Student: The target is a helix-turn-helix transcriptional regulator from Bacteroidota, and the binder is a nanobody, numbered sequentially along its chain.

Target sequence: MKPPFLRRLLYFRRTLTRRLSQNGLTFRDLVKRIQEEVSKDLLKNSARSVAEIAFETGFSEQSAFSRAFKNWTNQSPLEFRKIR

Starting nanobody: QVQLQESGGGLVQAGGSLRLSCAASGSSLRLYLVGWYRQAPGKQREFVAISFRDEAEYAGSVKGRFTISRDNAKNTVYLQMNSLEPEDTAVYYCNVMLLNLEYWGQGTQVTVSA

Predicted starting complex, target first:
């Protein structure tokens, strides 16, 4: 059985809703922040390809991931990986 | 690819304690949603405990007796089980999930005798 990641986050619904409201954020905003945080970590701390990271973080195509990542960080995934 | 190896199961008398470990290799678990599930013979797998960042939630039947924790330096998730009851007898499975990634351990047997 493979319940979706979002369904499991709902175990923490009350706590997450309260903390998100205190910061003016929605649950959808939380998921996007997780995608950004995981993407940055995998780019800096793994040898996974950009294509692998895109699919692992929930994008169907590498180009969609690259556009989203650039919107989040003002850098392409490869630019971000190279900066130490 | 994350591989998970549970350990720490065994036979214990009612009222006793066990600590289960789930050691991960292949990737850091720091950002993962981690959990423990169990399956008794002839029953469906059921939720026991789940943790995300600094939060944890428990099934009602184990709340107050079981504690999920993790040690990111050892890349390991734990389940401390206190005040064990015969009804806790099951194979316990570690699960980790992050976005589109999900991995399961092979399970460790816990048997609680009266």
């Amino acid at each position: 059985m493979k319940p979706p990641f979002l369904r499991r986050l709902l175990y923490f619904r009350r706590t997450l809703t309260r903390r998100l409201s205190q910061n003016g954020l929605t649950f959808r905003d939380l998921v996007k922040r997780i995608q950004e945080e995981v993407s940055k970590d995998l780019l800096k701390n793994s040898a996974r390809s950009v294509a692998e990271i895109a699919f692992e973080t929930g994008f169907s195509e590498q180009s969609a991931f690259s556009r989203a990542f650039k919107n989040w960080t003002n850098q392409s995934p490869l630019e971000f990986r190279k900066i130490r | 690819q994350v591989q998970l190896q549970e350990s720490g199961g065994g036979l214990v008398q009612a009222g006793g304690s066990l600590r289960l470990s789930c050691a991960a290799s292949g990737s850091s678990l720091r950002l993962y949603l981690v959990g423990w599930y169990r399956q008794a013979p002839g029953k469906q797998r059921e939720f026991v405990a789940i943790s995300f960042r600094d939060e944890a939630e428990y099934a009602g039947s184990v709340k107050g007796r079981f504690t999920i924790s993790r040690d990111n330096a050892k890349n390991t998730v734990y389940l401390q089980m206190n005040s064990l009851e015969p009804e806790d007898t099951a194979v316990y499975y570690c699960n980790v999930m992050l976005l589109n990634l999900e991995y399961w351990g092979q399970g460790t047997q816990v048997t609680v005798s009266a």

How does this design sit on the target?

Tutor: It lies mostly against helices. In CDR1, L33 meets target F5, R8 and L9. In CDR2, I50 and F52 share target F12, while R53 forms a salt bridge with target E37, and D54 and E55 both pair with target R19. In CDR3, L99 nestles among target F5, I34, Q35, V38 and T57, N100 hydrogen-bonds to the backbone of target F55 and E56, and E102 pairs with target R8. All structures and binding changes here are computed predictions, not laboratory measurements.

Student: What does R53K in CDR2 do?

Tutor: It is predicted to be neutral, so the parent sequence, our running best, stays. Lysine keeps the positive charge but loses the salt bridge to target E37 and finds no steady partner. That bridge seems dispensable here.

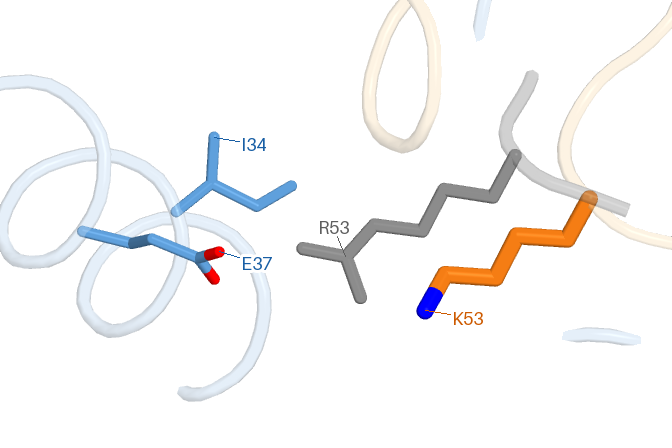
R53K is shown near target I34 and E37, with the old side chain gray, the new one orange and target residues blue. The close-ups each come from a single predicted structure, whose polar contacts are dashed; some don't hold up in repeat predictions, and the text doesn't count them.

Student: And L33I in CDR1?

Tutor: This mutant scores above the parent sequence and replaces it. Isoleucine touches the same target F5, R8 and L9, but branches closer to the backbone, which may fit them better. Elsewhere, binder F52 trades target I34 for L16, binder L31 leaves target V38, and binder R53 loses its bridge, so the cause is uncertain.

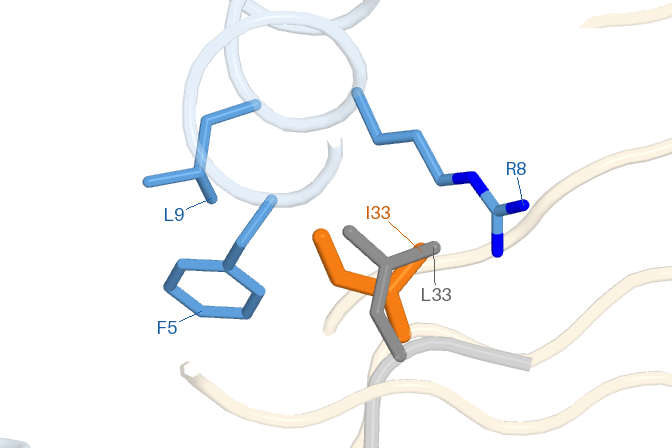
L33I is shown with target F5, R8 and L9.

Student: What about R30H in the same loop?

Tutor: It ranks about the same and is not kept. In the current parent sequence, R30 forms a salt bridge with target E37. The shorter, mostly uncharged histidine only grazes that residue, at no evident cost.

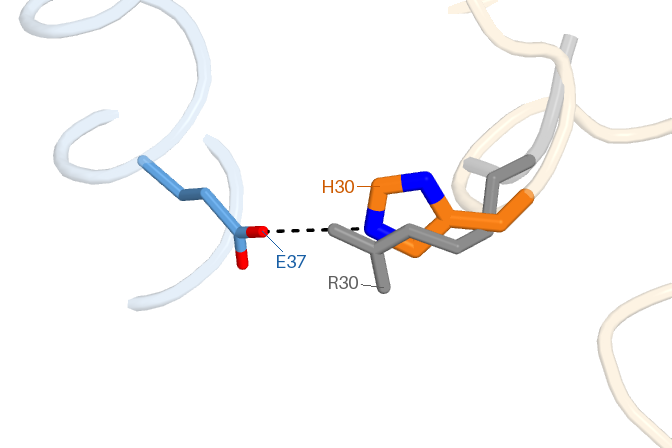
R30H is shown with target E37.

Student: How does L99F in CDR3 fare?

Tutor: It ranks worse. The ring keeps target F5, I34, Q35 and T57, but exchanges M1 and V38 for V31, while framework F47 loses target Y11. Despite some new contacts elsewhere, the site may suit leucine's smaller shape.

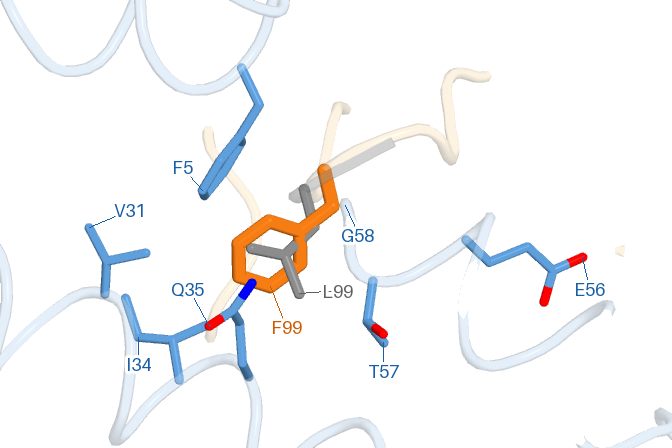
L99F is shown among target F5, V31, I34, Q35, E56, T57 and G58.

Student: What happens with A56T in CDR2?

Tutor: The change is predicted to be beneficial and joins L33I in the parent sequence. Both alanine and threonine merely brush target F12. Binder F52 returns from target L16 to I34, and binder E57 loses target Y11, but these contacts don't clearly explain the gain.

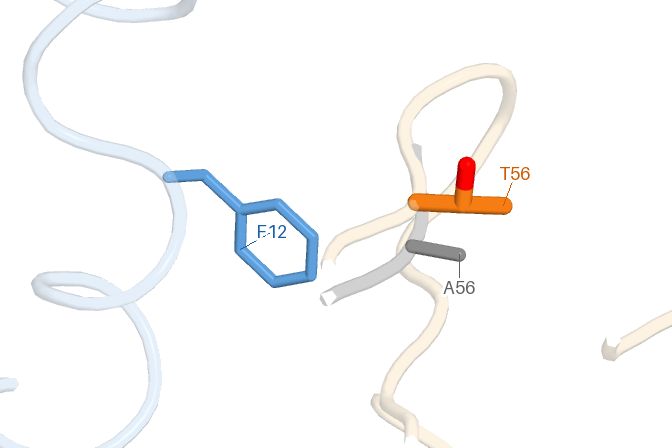
A56T is shown with target F12.

Student: And L99F on this new background?

Tutor: It scores below the parent sequence again. Phenylalanine reaches target M1, and binder N100 adds contacts with target K2 and F55. Position 99 loses target V38 both times, suggesting that this hydrophobic contact matters.

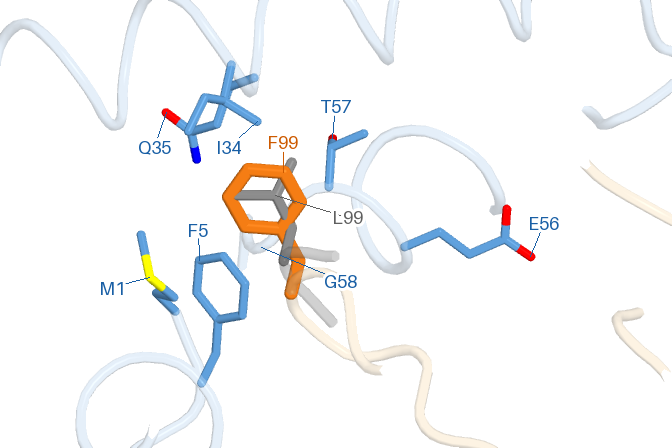
L99F is shown among target M1, F5, I34, Q35, E56, T57 and G58.

Student: What does E55L in CDR2 do?

Tutor: It is predicted to stabilize the complex and is carried forward. Glutamate lies against target F12 and T15 and pairs with R19. Leucine gives up that salt bridge, keeps the other contacts and adds target L16. Covering this largely nonpolar patch is probably worth more than the charge pair, especially as binder D54 still engages target R19.

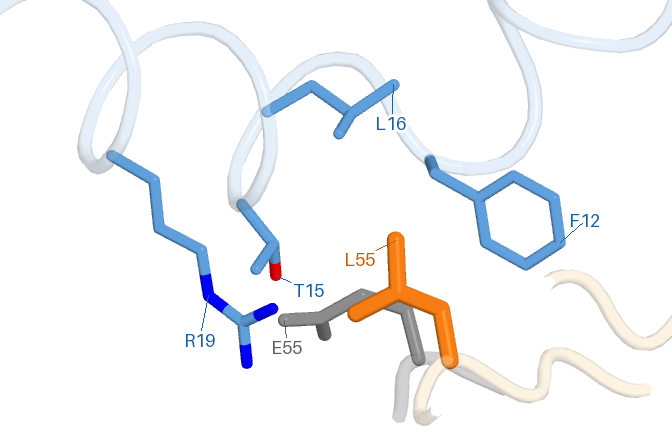
E55L is shown with target F12, T15, L16 and R19.

Student: What if that leucine becomes methionine, L55M?

Tutor: The mutant scores level with the parent sequence, so leucine stays. Methionine covers the same target F12, T15 and L16, although binder L98 loses target F5. Either hydrophobic side chain appears to serve.

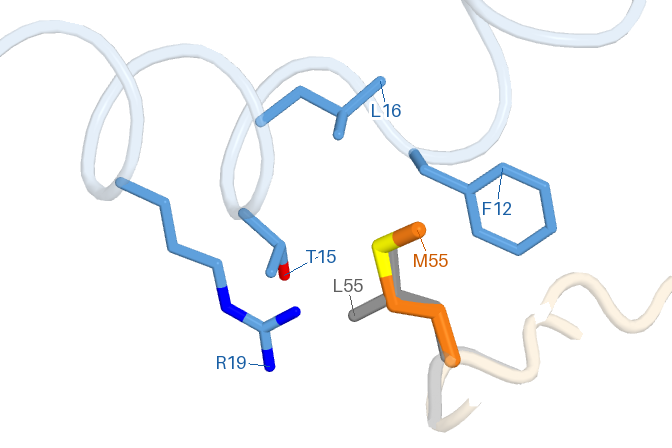
L55M is shown with target F12, T15, L16 and R19.

Student: And T56I next door?

Tutor: It is predicted to be neutral, and threonine remains. Isoleucine also only skims target F12. Both are beta-branched, so shape may count for more here than threonine's hydroxyl.

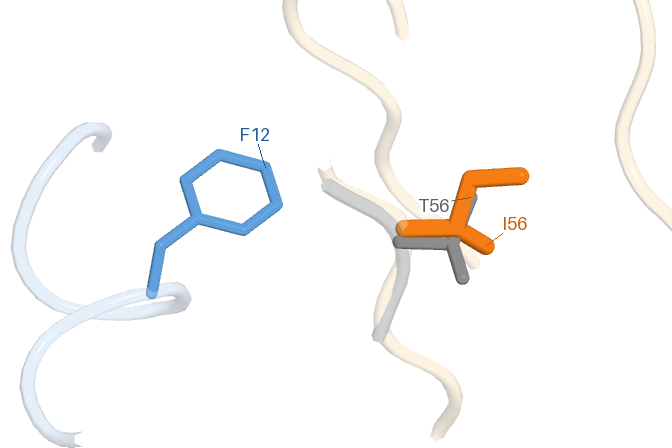
T56I is shown with target F12.

Student: How about S51N, also in CDR2?

Tutor: The ranking hardly moves, and serine stays. Neither polar side chain makes much contact with target F12. Binder R30 loses its bridge to target E37 and binder L98 leaves target F5, with no apparent penalty.

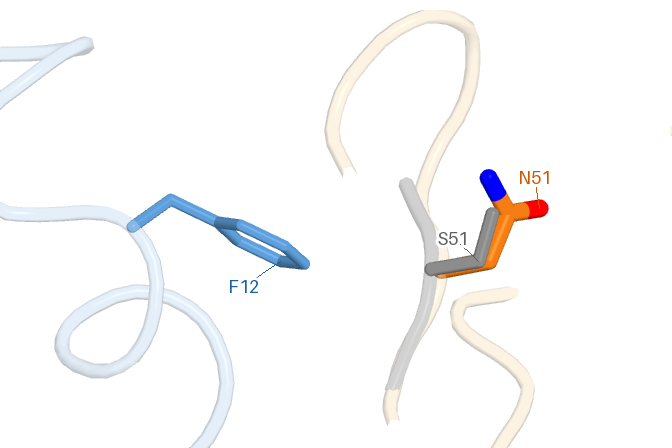
S51N is shown with target F12.

Student: What does L101K in CDR3 do?

Tutor: It is predicted to be deleterious. Lysine rests against target E56 as leucine does, but forms no salt bridge despite the opposite charges. It may pay for partly burying a charge without a compensating partner.

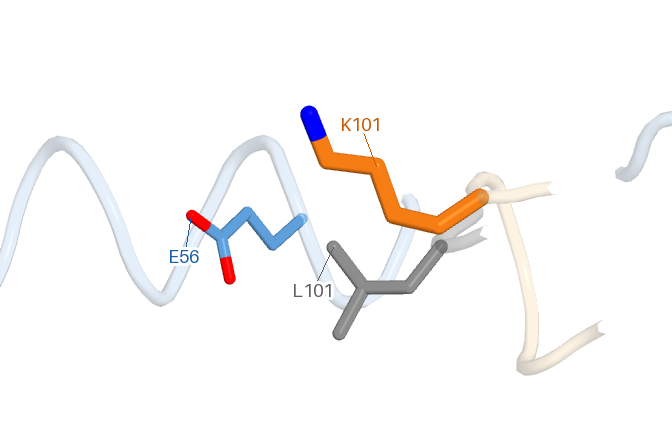
L101K is shown with target E56.

Student: And an aromatic there, L101F?

Tutor: That also ranks worse, so leucine is retained. Phenylalanine keeps target E56 and adds L42 and R48. The contacts don't explain the drop, but they show that touching more residues need not improve a design.

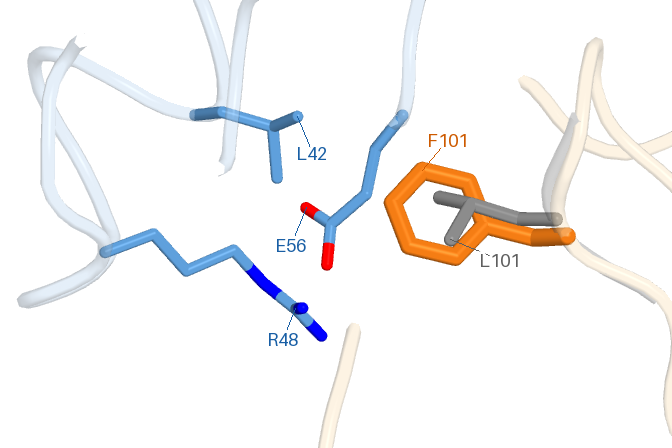
L101F is shown with target L42, R48 and E56.

Student: Back in CDR2, what about R53Y?

Tutor: It scores below the parent sequence, in which R53 again pairs with target E37. Tyrosine makes no lasting contact, and binder L31 loses target V38. Lysine lost the same contacts harmlessly in the starting design, so the ring or the changed background may be responsible.

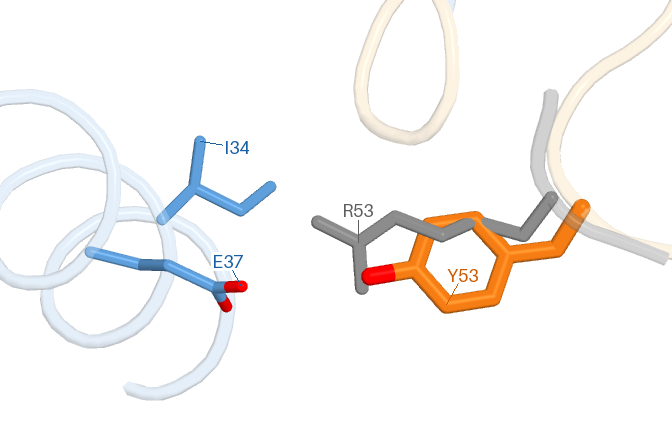
R53Y is shown with target I34 and E37.

Student: How does L55Q compare?

Tutor: It is predicted to destabilize the complex. Glutamine reaches target F12, T15 and L16 just as leucine and methionine do, but its polar amide is probably a poorer match for that surface.

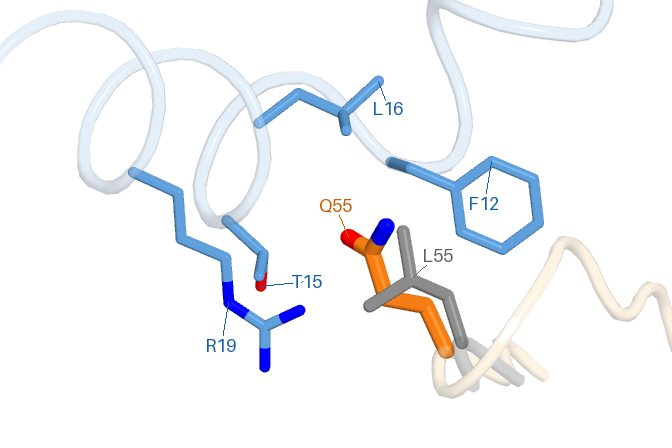
L55Q is shown with target F12, T15, L16 and R19.

Student: And L55D?

Tutor: This mutant ranks worse too. The short, charged aspartate keeps target F12 but loses T15 and L16. It gains a salt bridge to target R19 while binder D54 loses its own, so it seems to sacrifice packing merely to relocate a charge pair.

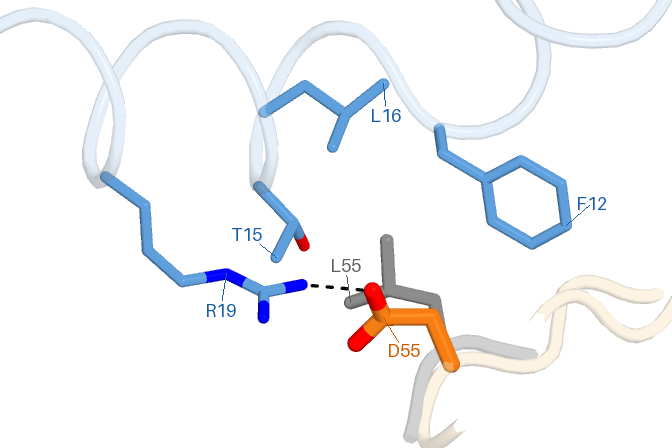
L55D is shown with target F12, T15, L16 and R19.

Student: What happens with N95D in CDR3?

Tutor: It scores about the same and is not adopted. Asparagine by now has only marginal contact with target R8, whereas aspartate forms a salt bridge. Binder E102 already pairs with that arginine, which may limit the benefit, and binder R30 loses its bridge to target E37.

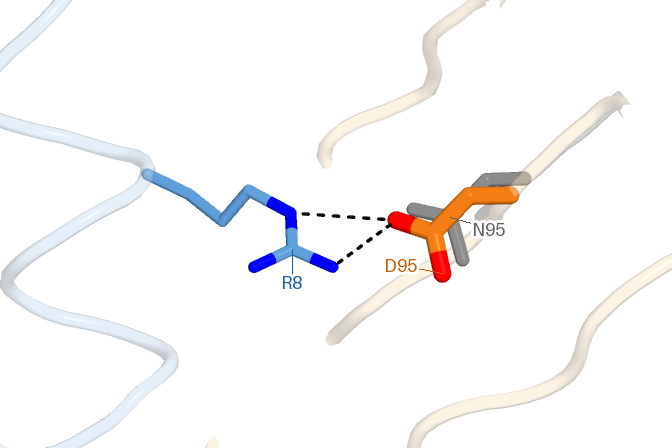
N95D is shown with target R8.

Student: What about F52N in CDR2?

Tutor: It ranks far worse. Phenylalanine lies against target L9, F12 and I34, whereas with asparagine the nanobody cannot be placed reliably, so its contacts are unknown. A small polar residue probably cannot replace this hydrophobic anchor.

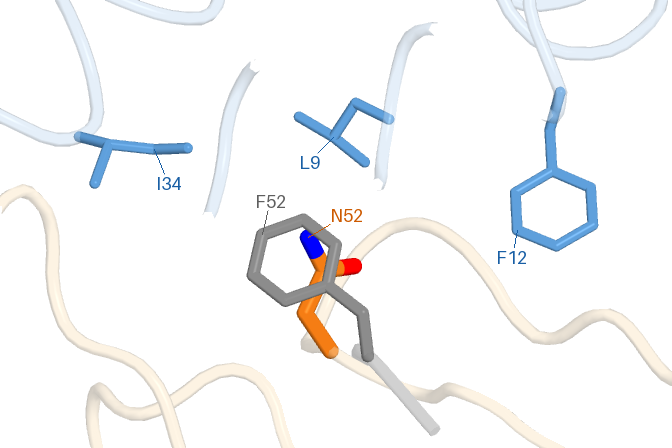
F52N is shown with target L9, F12 and I34.

Student: And R30W in CDR1?

Tutor: The change is predicted to be deleterious. Tryptophan loses the bridge to target E37 and settles on no other partner. Since histidine gave up that bridge without penalty earlier, tryptophan's bulk may be the problem.

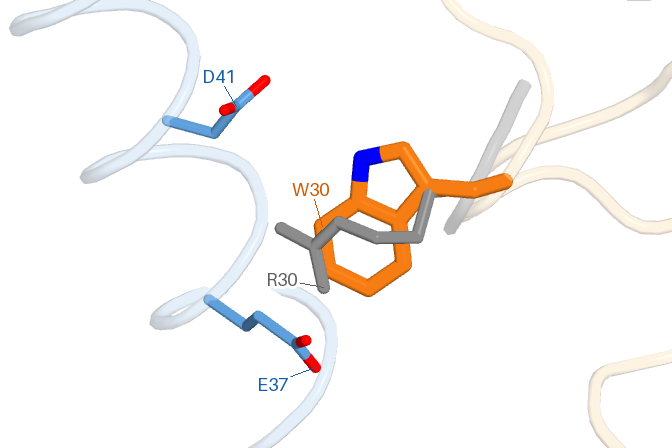
R30W is shown with target E37 and D41.

Student: Which design is best overall?

Tutor: The one carrying L33I, A56T and E55L. It ranks far better than the start, and its interface is predicted with confidence.

Final nanobody: QVQLQESGGGLVQAGGSLRLSCAASGSSLRLYIVGWYRQAPGKQREFVAISFRDLTEYAGSVKGRFTISRDNAKNTVYLQMNSLEPEDTAVYYCNVMLLNLEYWGQGTQVTVSA

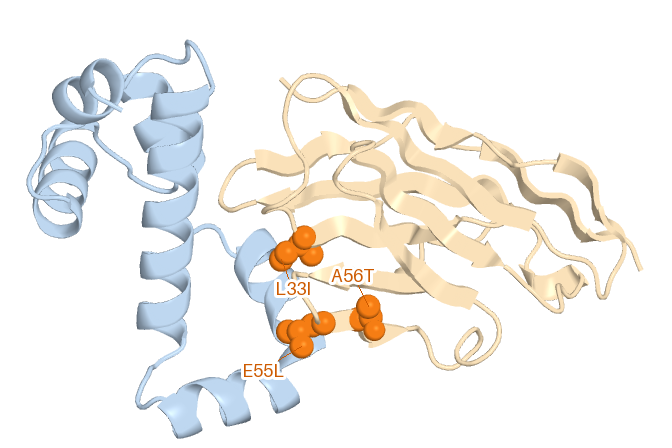
The whole final complex is shown with the target pale blue, the binder pale orange and the side chains changed by L33I, A56T and E55L as orange spheres.

Student: So what does this target want from a binder?

Tutor: The predictions favor well-fitted hydrophobic side chains against its helices. That means phenylalanine at binder position 52 on target L9, F12 and I34, isoleucine at 33 on target F5, R8 and L9, and leucine or methionine at 55 on target F12, T15 and L16. Leucine is preferred at binder positions 99 and 101, and threonine or isoleucine suits 56 despite little contact.

Polar links surround this core: binder D54 with target R19, binder Y37 and E102 with target R8, and binder N100 with the target backbone, though no mutant changes those residues. Individual salt bridges to target E37 appear more expendable, and another to target R8 brings no clear gain.

The predictions disfavor asparagine at binder position 52 most strongly. They also argue against acidic or amide side chains at 55, lysine at 101, and large aromatic rings at 30, 53, 99 and 101.